The starting design is an 85-residue helical minibinder that sits against a helix and neighbouring strands and loops of its target, a polymerase nucleotidyl transferase domain-containing protein from Halobacteria.

Target sequence: MTTEYVTRRMSETADEALSDGAHETAASTFVERARSRHGDDVAELYVFGSTVRSEASGRSSDVDVLVVLRDDVEHDAVADSLRDIAYDVMLEYGPLVELHILSESTFERYRDEGNPFVRNVVAEGRAYA

Starting binder: NEEEKRFLELIVPIAKERFLRIAKVQDPEHLKKKFLNDEKFQKKFIIKTLELLGAEEEAREFERKKKSELGKEIIEKLKEEIKKL

Modelled complex:
């Protein structure tokens, strides 16, 4: 009871306090840092999902990012570095940032196959070159 | 003391719940390793949890007293809870 109540207050407070600007700030900060540290490693970057809806369900994440890594990079090392950036953003701003990381070859294959996730992200997401 | 004990009993479960929410949207094994091995990350995690509660005075106090007995106990209890995950 007490833990559940406090958890609900925490989640409710974070959403209200951060709803107008915090999601956009978290998204733009993540993108800026990812480009600064890994711009040569990233082929595509999209922000999508709950950042474009007024009524996000809120159960999983507040900001969703698709990062497409070039095939010639150390995939796991770059992905871990991007996750560290996301953790820092979450600690600095509050919104939950979920990363979806694909290799360039996997992204292109999904796109060619008409994969619904990739199609929707490309169609509805905000692209950052 | 009773205030400190109540604070400990309150903040550790809240911080654990925030850890679990982050773990749902990120690589939970990577997050667990980072938390358990990075003292600066541990302290920032507690501070942000307090800020999200609106407990900004307590967050500043924790920042000043993170090496205090209370601060160390909060971190150690949270680490024990996270090790179980």
């Amino acid at each position: 009871m007490t833990t559940e109540y406090v958890t609900r207050r925490m989640s409710e407070t974070a959403d209200e306090a951060l709803s107008d600007g915090a999601h956009e700030t978290a998204a733009s900060t993540f993108v800026e840092r990812a480009r600064s540290r890994h711009g040569d490693d990233v082929a595509e970057l999209y922000v999508f999902g709950s950042t474009v809806r007024s009524e996000a369900s809120g159960r999983s994440s507040d900001v969703d990012v698709l990062v497409v890594l070039r095939d010639d990079v150390e995939h796991d090392a770059v992905a871990d570095s991007l996750r560290d950036i996301a953790y820092d953003v979450m600690l600095e701003y509050g919104p939950l940032v979920e990363l979806h990381i694909l290799s360039e070859s996997t992204f292109e294959r999904y796109r060619d196959e008409g994969n619904p996730f990739v199609r929707n992200v490309v169609a509805e997401g905000r692209a950052y070159a | 003391n009773e205030e400190e004990k109540r604070f400990l009993e309150l903040i550790v479960p809240i911080a654990k719940e925030r850890f679990l929410r982050i773990a749902k949207v990120q690589d939970p094994e990577h997050l667990k390793k980072k938390f358990l091995n990075d003292e600066k990350f541990q302290k920032k995690f507690i501070i942000k949890t307090l800020e999200l509660l609106g407990a900004e005075e307590e967050a500043r106090e924790f920042e000043r007293k993170k090496k205090s007995e209370l601060g160390k106990e909060i971190i150690e209890k949270l680490k024990e809870e996270i090790k179980k995950l």

All structures and effects on binding described here come from computational prediction, not from laboratory measurement.

Binder residues I22, Q26, H30, L31, K34 and F41 gather around target Y87, while the binder's first and third helices cover target M90 and L91. Each variant is made from the best design so far, called the template, and compared with it.

## R18L/L31W/L52N

Which way does affinity move with R18L/L31W/L52N? Downward, the model predicts. Binder R18 hydrogen-bonds to the target backbone at M90 and G94, which a leucine side chain cannot do. The binder adopts a different pose, with residue 31 leaving target Y87 for L96 and the backbone of binder N52 bonding to target R9. Any of the three mutations could be responsible.

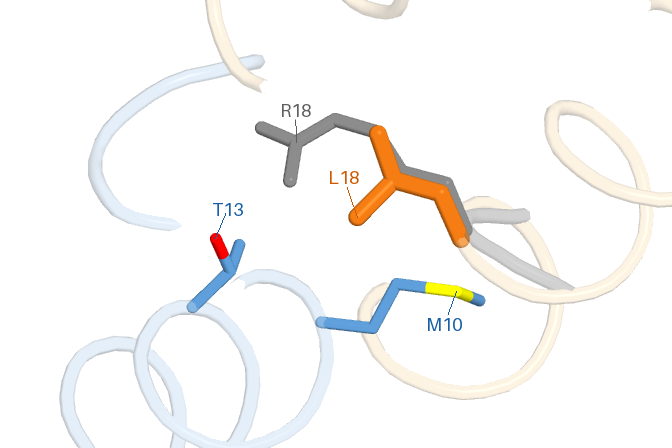
R18L near target M10 and T13, with the old binder laid onto the new pose; the old side chain is gray, the new one orange and the target's residues blue. In every panel, a dashed line is a polar contact in that particular model; the text goes by what most predictions agree on, which may be fewer bonds.

## E17K/H30E/F41Y

Is a colleague right to think that E17K/H30E/F41Y binds more poorly than the template? Yes, it is predicted to bind far more poorly. The model finds no reliable placement, so only the old contacts offer clues. Binder H30 lies against target D80 and D84, where a glutamate might be repelled, although the other two mutations may also matter.

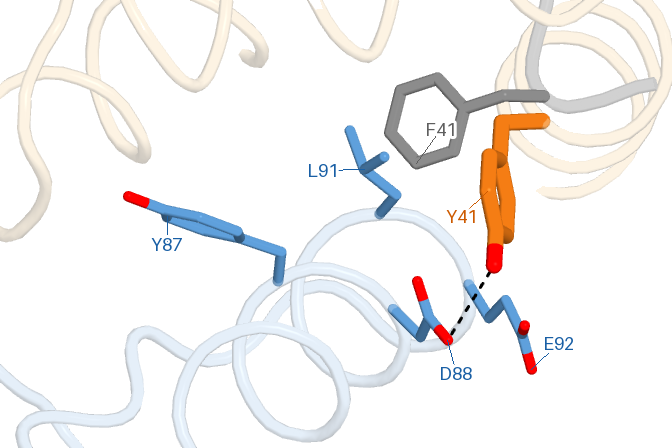
F41Y with target Y87, D88, L91 and E92.

## L31V

In deciding what to keep, should we expect L31V to bind worse than the template? Yes, the prediction is worse. Valine still touches target Y87, but the backbone hydrogen bond from position 31 to that tyrosine disappears, and nearby binder D27 and H30 lose packing on target R83 and D80, respectively. The shorter side chain may seat this region less well.

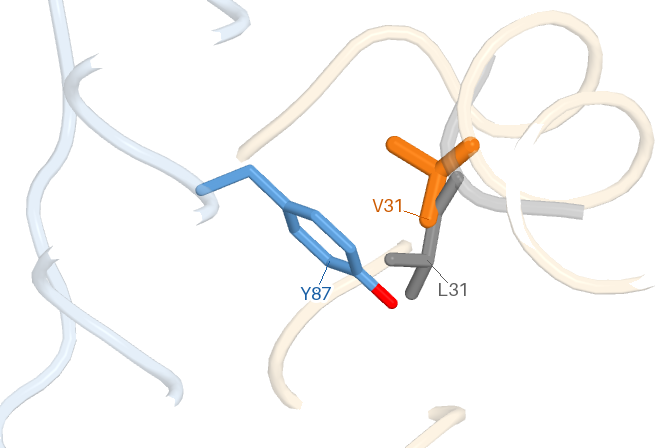
L31V beside target Y87.

## Q26V/F41Y/L52M

Does Q26V/F41Y/L52M undermine what the template does well? Yes, predicted binding weakens. Binder Q26 rests on target Y87 and M90 and bonds to the backbone of V97, whereas valine only grazes M90. Binder Y41 gains a hydrogen bond to target D88 but leaves Y87, and binder M52 reaches target L18. These gains apparently fail to repay the losses around Y87.

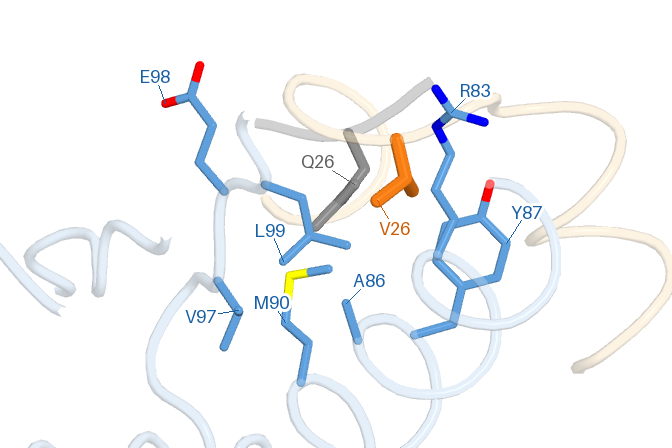
Q26V among target R83, Y87, M90, V97 and L99.

## R21H/L31Y/K48A

Where does R21H/L31Y/K48A take the affinity? Far downward, by prediction. The original binder residues touch separate parts of the target: R21 meets L96, L31 meets Y87, and K48 meets L91, Y93 and the backbone of E92. With no trustworthy pose for the variant, the loss cannot be traced to one mutation.

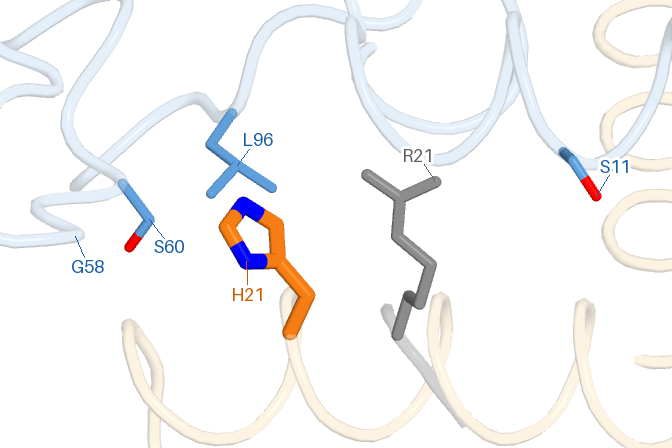
R21H with target S11, G58, S60 and L96.

## L31Y/K34H/K48F

Is it true that L31Y/K34H/K48F binds more poorly than the template? Yes, computed binding is much poorer, and again no dependable pose emerges. Histidine is shorter than lysine and mostly neutral, so it would probably give up the salt bridge from binder K34 to target D84. The new rings at 31 and 48 might also crowd the interface.

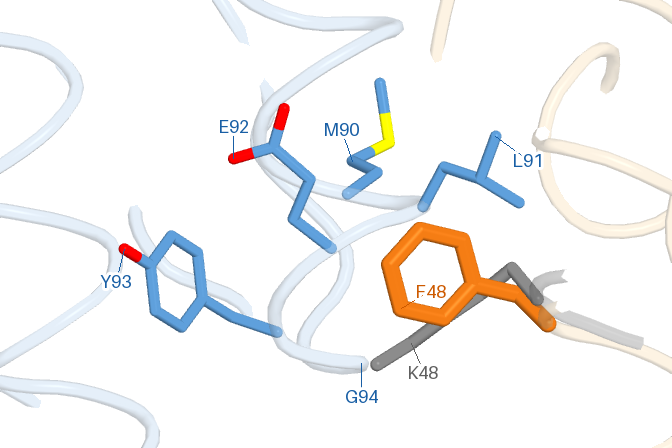
K48F beside target residues M90 through G94.

## H30G

Should H30G bind worse than the template? Yes, it is expected to. Binder H30 packs against target D80, R83 and Y87 and hydrogen-bonds to D84, while glycine keeps no stable contact. Binder Q26 also slips off target Y87 and M90. The missing ring is a likely cause, and glycine may loosen the second helix too.

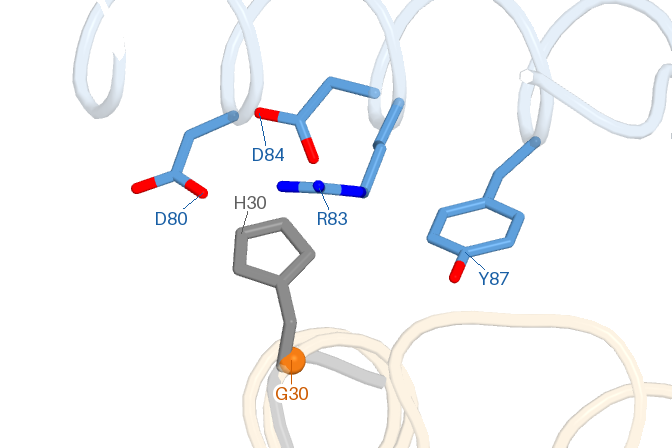
H30G facing target D80, R83, D84 and Y87.

## H30Y

Does H30Y weaken the template's hold on the target? No, it keeps pace in the prediction. Tyrosine preserves the packing on target D80, R83 and Y87 and the hydrogen bond to D84. Set beside the glycine result, this suggests that a ring with a polar group suits the site. With no clear gain, the template keeps histidine.

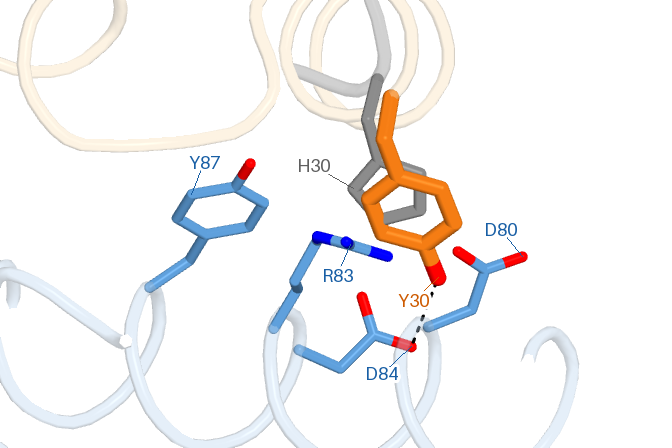
H30Y facing target D80, R83, D84 and Y87.

## F45M

In which direction does F45M move affinity? Upward, according to the model. Binder F45 only brushes target L91, whereas methionine settles against it, perhaps because a flexible chain adapts more readily than a ring. Binder I22 also reaches L91, although the salt bridge from binder K34 to target D84 is lost. This variant becomes the template.

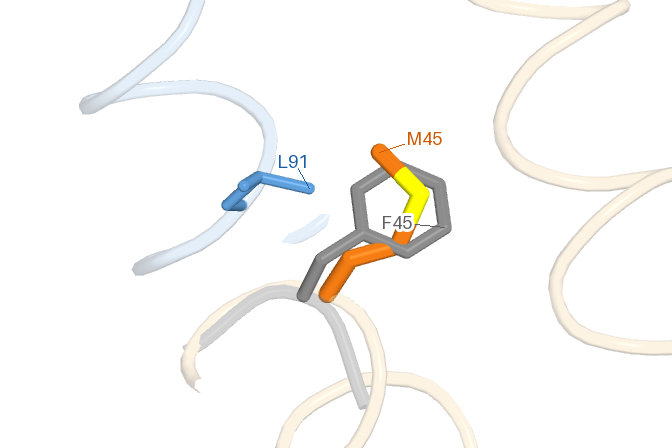
F45M beside target L91, with the old binder laid onto the new pose.

## R21Q/Q26T/M45F

Would a colleague be right to expect poorer binding from R21Q/Q26T/M45F? No, it is predicted to bind more strongly. Binder Q21 still rests on target L96, and the smaller T26 keeps target Y87 while releasing M90, V97 and L99. Binder V25 gains a backbone-to-backbone hydrogen bond with target L99, and binder H30 bonds to Y87.

The restored binder F45 now packs against target L91, so that contact does not require methionine. All three mutations pass into the template, their separate contributions unresolved by this comparison.

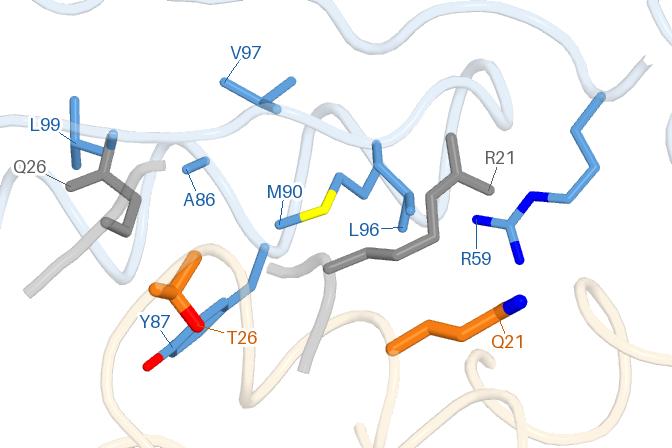
Q26T and R21Q with target R59, Y87, M90, L96, V97 and L99.

## L53N

Before choosing between them, should we expect L53N to bind worse than the template? No, the model says it should bind better. Binder L53 touches target M10, while asparagine has no lasting partner. Elsewhere, binder V25 trades its backbone bond for packing on target S61, M90 and L96, and binder K48 lets go of target E92 and Y93. The benefit may come from this resettling, though the contacts do not clearly explain it. N53 joins the template.

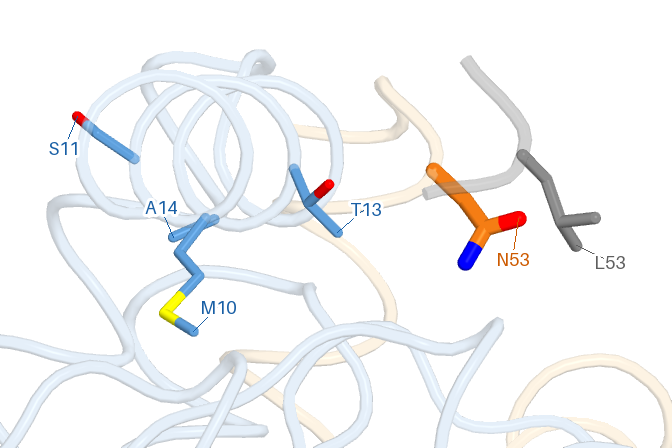
L53N near target M10, S11, T13 and A14.

## K24Q

Does K24Q undercut the template? No, predicted binding stays level. Binder K24 has no consistent contact, and glutamine adds a hydrogen bond to target S60. A bond at the rim of an interface competes with water, which may be why it adds so little. The template retains K24.

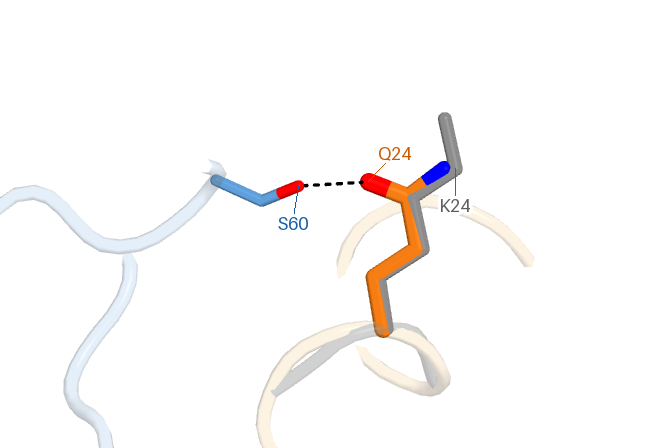
K24Q beside target S60, with the old binder laid onto the new pose.

## T26N

Which way does affinity go with T26N? Steeply downward, in the model. Binder T26 now both touches target Y87 and hydrogen-bonds to it. Asparagine still touches the ring but bonds instead to the target backbone at V97 and L99. The pose shifts, binder V25 leaves target M90 and L96, and binder H30 moves its hydrogen bond from target Y87 to D84. Even a new salt bridge from binder D27 to target R83 does not appear to compensate.

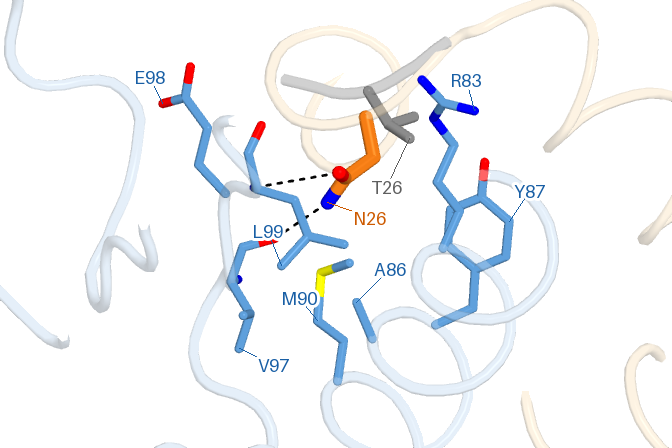
T26N among target R83, Y87, M90, V97 and L99, with the old binder laid onto the new pose.

## L52P

Is it fair to suspect that L52P binds more poorly than the template? Yes, that is the prediction. Binder L52 lies against target G94, while proline only skims target T13, L91 and E92. Proline also lacks the backbone hydrogen used in helical bonding, so it may distort the third helix.

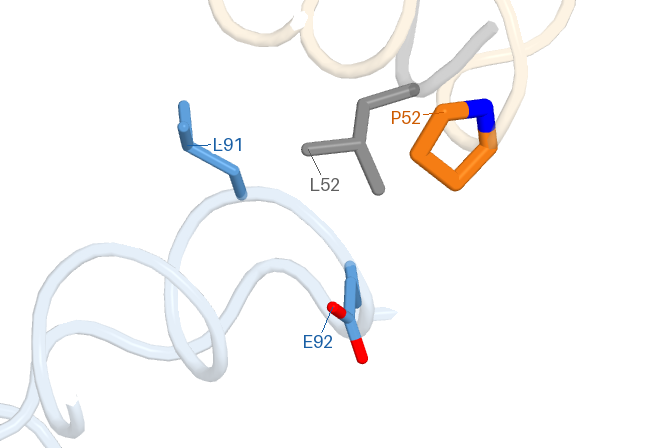
L52P near target L91 and E92, with the old binder laid onto the new pose.

## L52I

Ought we to expect worse binding from L52I? No, it is computed to be about the same. Isoleucine covers target G94 just as leucine does, which suggests that either shape of hydrophobic side chain serves here. L52 stays in the template.

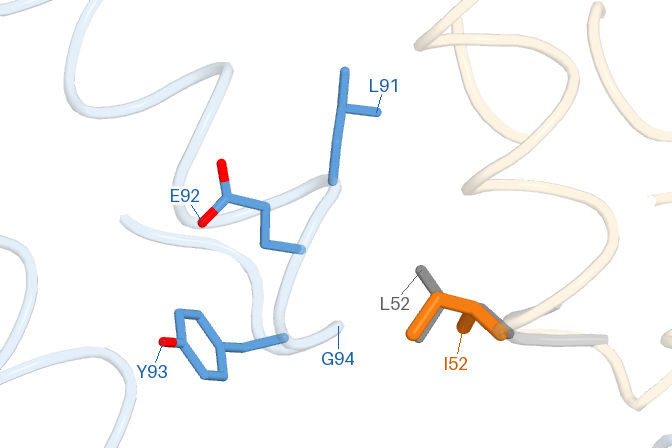
L52I near target L91, E92, Y93 and G94, with the old binder laid onto the new pose.

## T26Q

Does T26Q undermine what the template already achieves? Yes, predicted binding falls sharply. Glutamine regains its contacts with target M90 and the V97 backbone but gives up the hydrogen bond to Y87. Binder V25 loses target M90, and binder K44 loses its packing on target E92. This single reversal suggests that threonine contributed to the earlier gain from R21Q/Q26T/M45F, perhaps by offering a hydroxyl while leaving room for its neighbour.

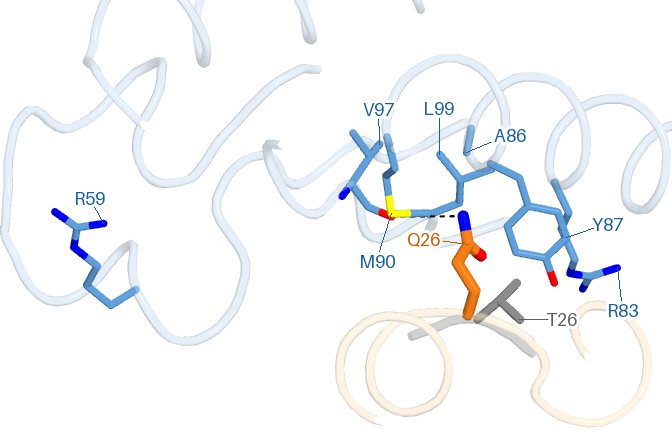
T26Q among target R83, Y87, M90, V97 and L99.

## V25H

How does affinity move with V25H? Far downward, the model indicates. Binder V25 nestles among target S60, S61, M90, L96 and E98, of which histidine retains only E98. The pose shifts, and binder K44 loses its salt bridges to target D88 and E92. The larger, more polar ring probably cannot fit where valine sits.

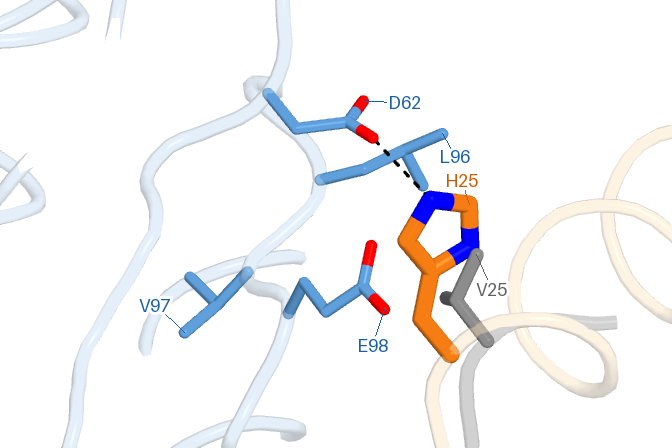
V25H near target D62, L96, V97 and E98, with the old binder laid onto the new pose.

## What the target wants

The best design of the series carries R21Q/Q26T/L53N relative to the start, with phenylalanine back at 45, and is predicted to bind far better than the starting design.

Final binder: NEEEKRFLELIVPIAKERFLQIAKVTDPEHLKKKFLNDEKFQKKFIIKTLELNGAEEEAREFERKKKSELGKEIIEKLKEEIKKL

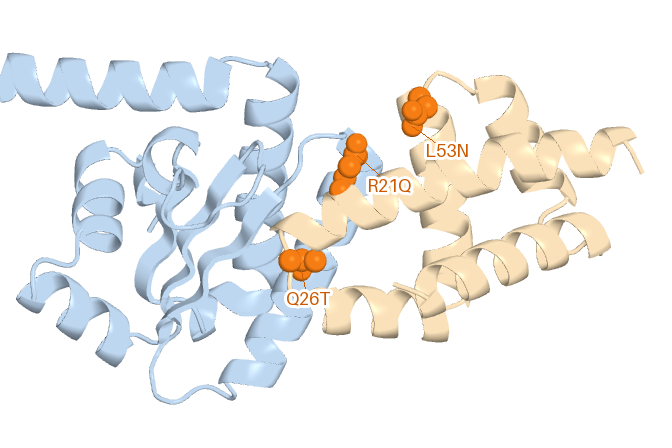
The final complex, with the target pale blue, the binder pale orange and the side chains that differ from the start as orange spheres.

The predictions favor a binder that encloses target Y87, using a small hydroxyl-bearing threonine at 26, leucine at 31 and a polar ring at 30, supported by I22, K34 and F41. Next to this cluster, they favor a compact valine at 25, tucked against target M90 and the adjoining strand and loops.

Along the binder's third helix, hydrophobic residues at 41 and 45 cover target L91, leucine or isoleucine at 52 covers target G94, and asparagine is preferred to leucine at 53. The final model also has binder R18 bonding to the target backbone, and binder K34 and K44 pairing with the acidic target residues D84, D88 and E92, though no variant tests these alone.

The predictions argue against asparagine or glutamine at binder position 26, histidine at 25, glycine at 30, valine at 31 and proline at 52. They favor preserving the close fit around target Y87, M90 and L91 over adding hydrogen bonds at its edges.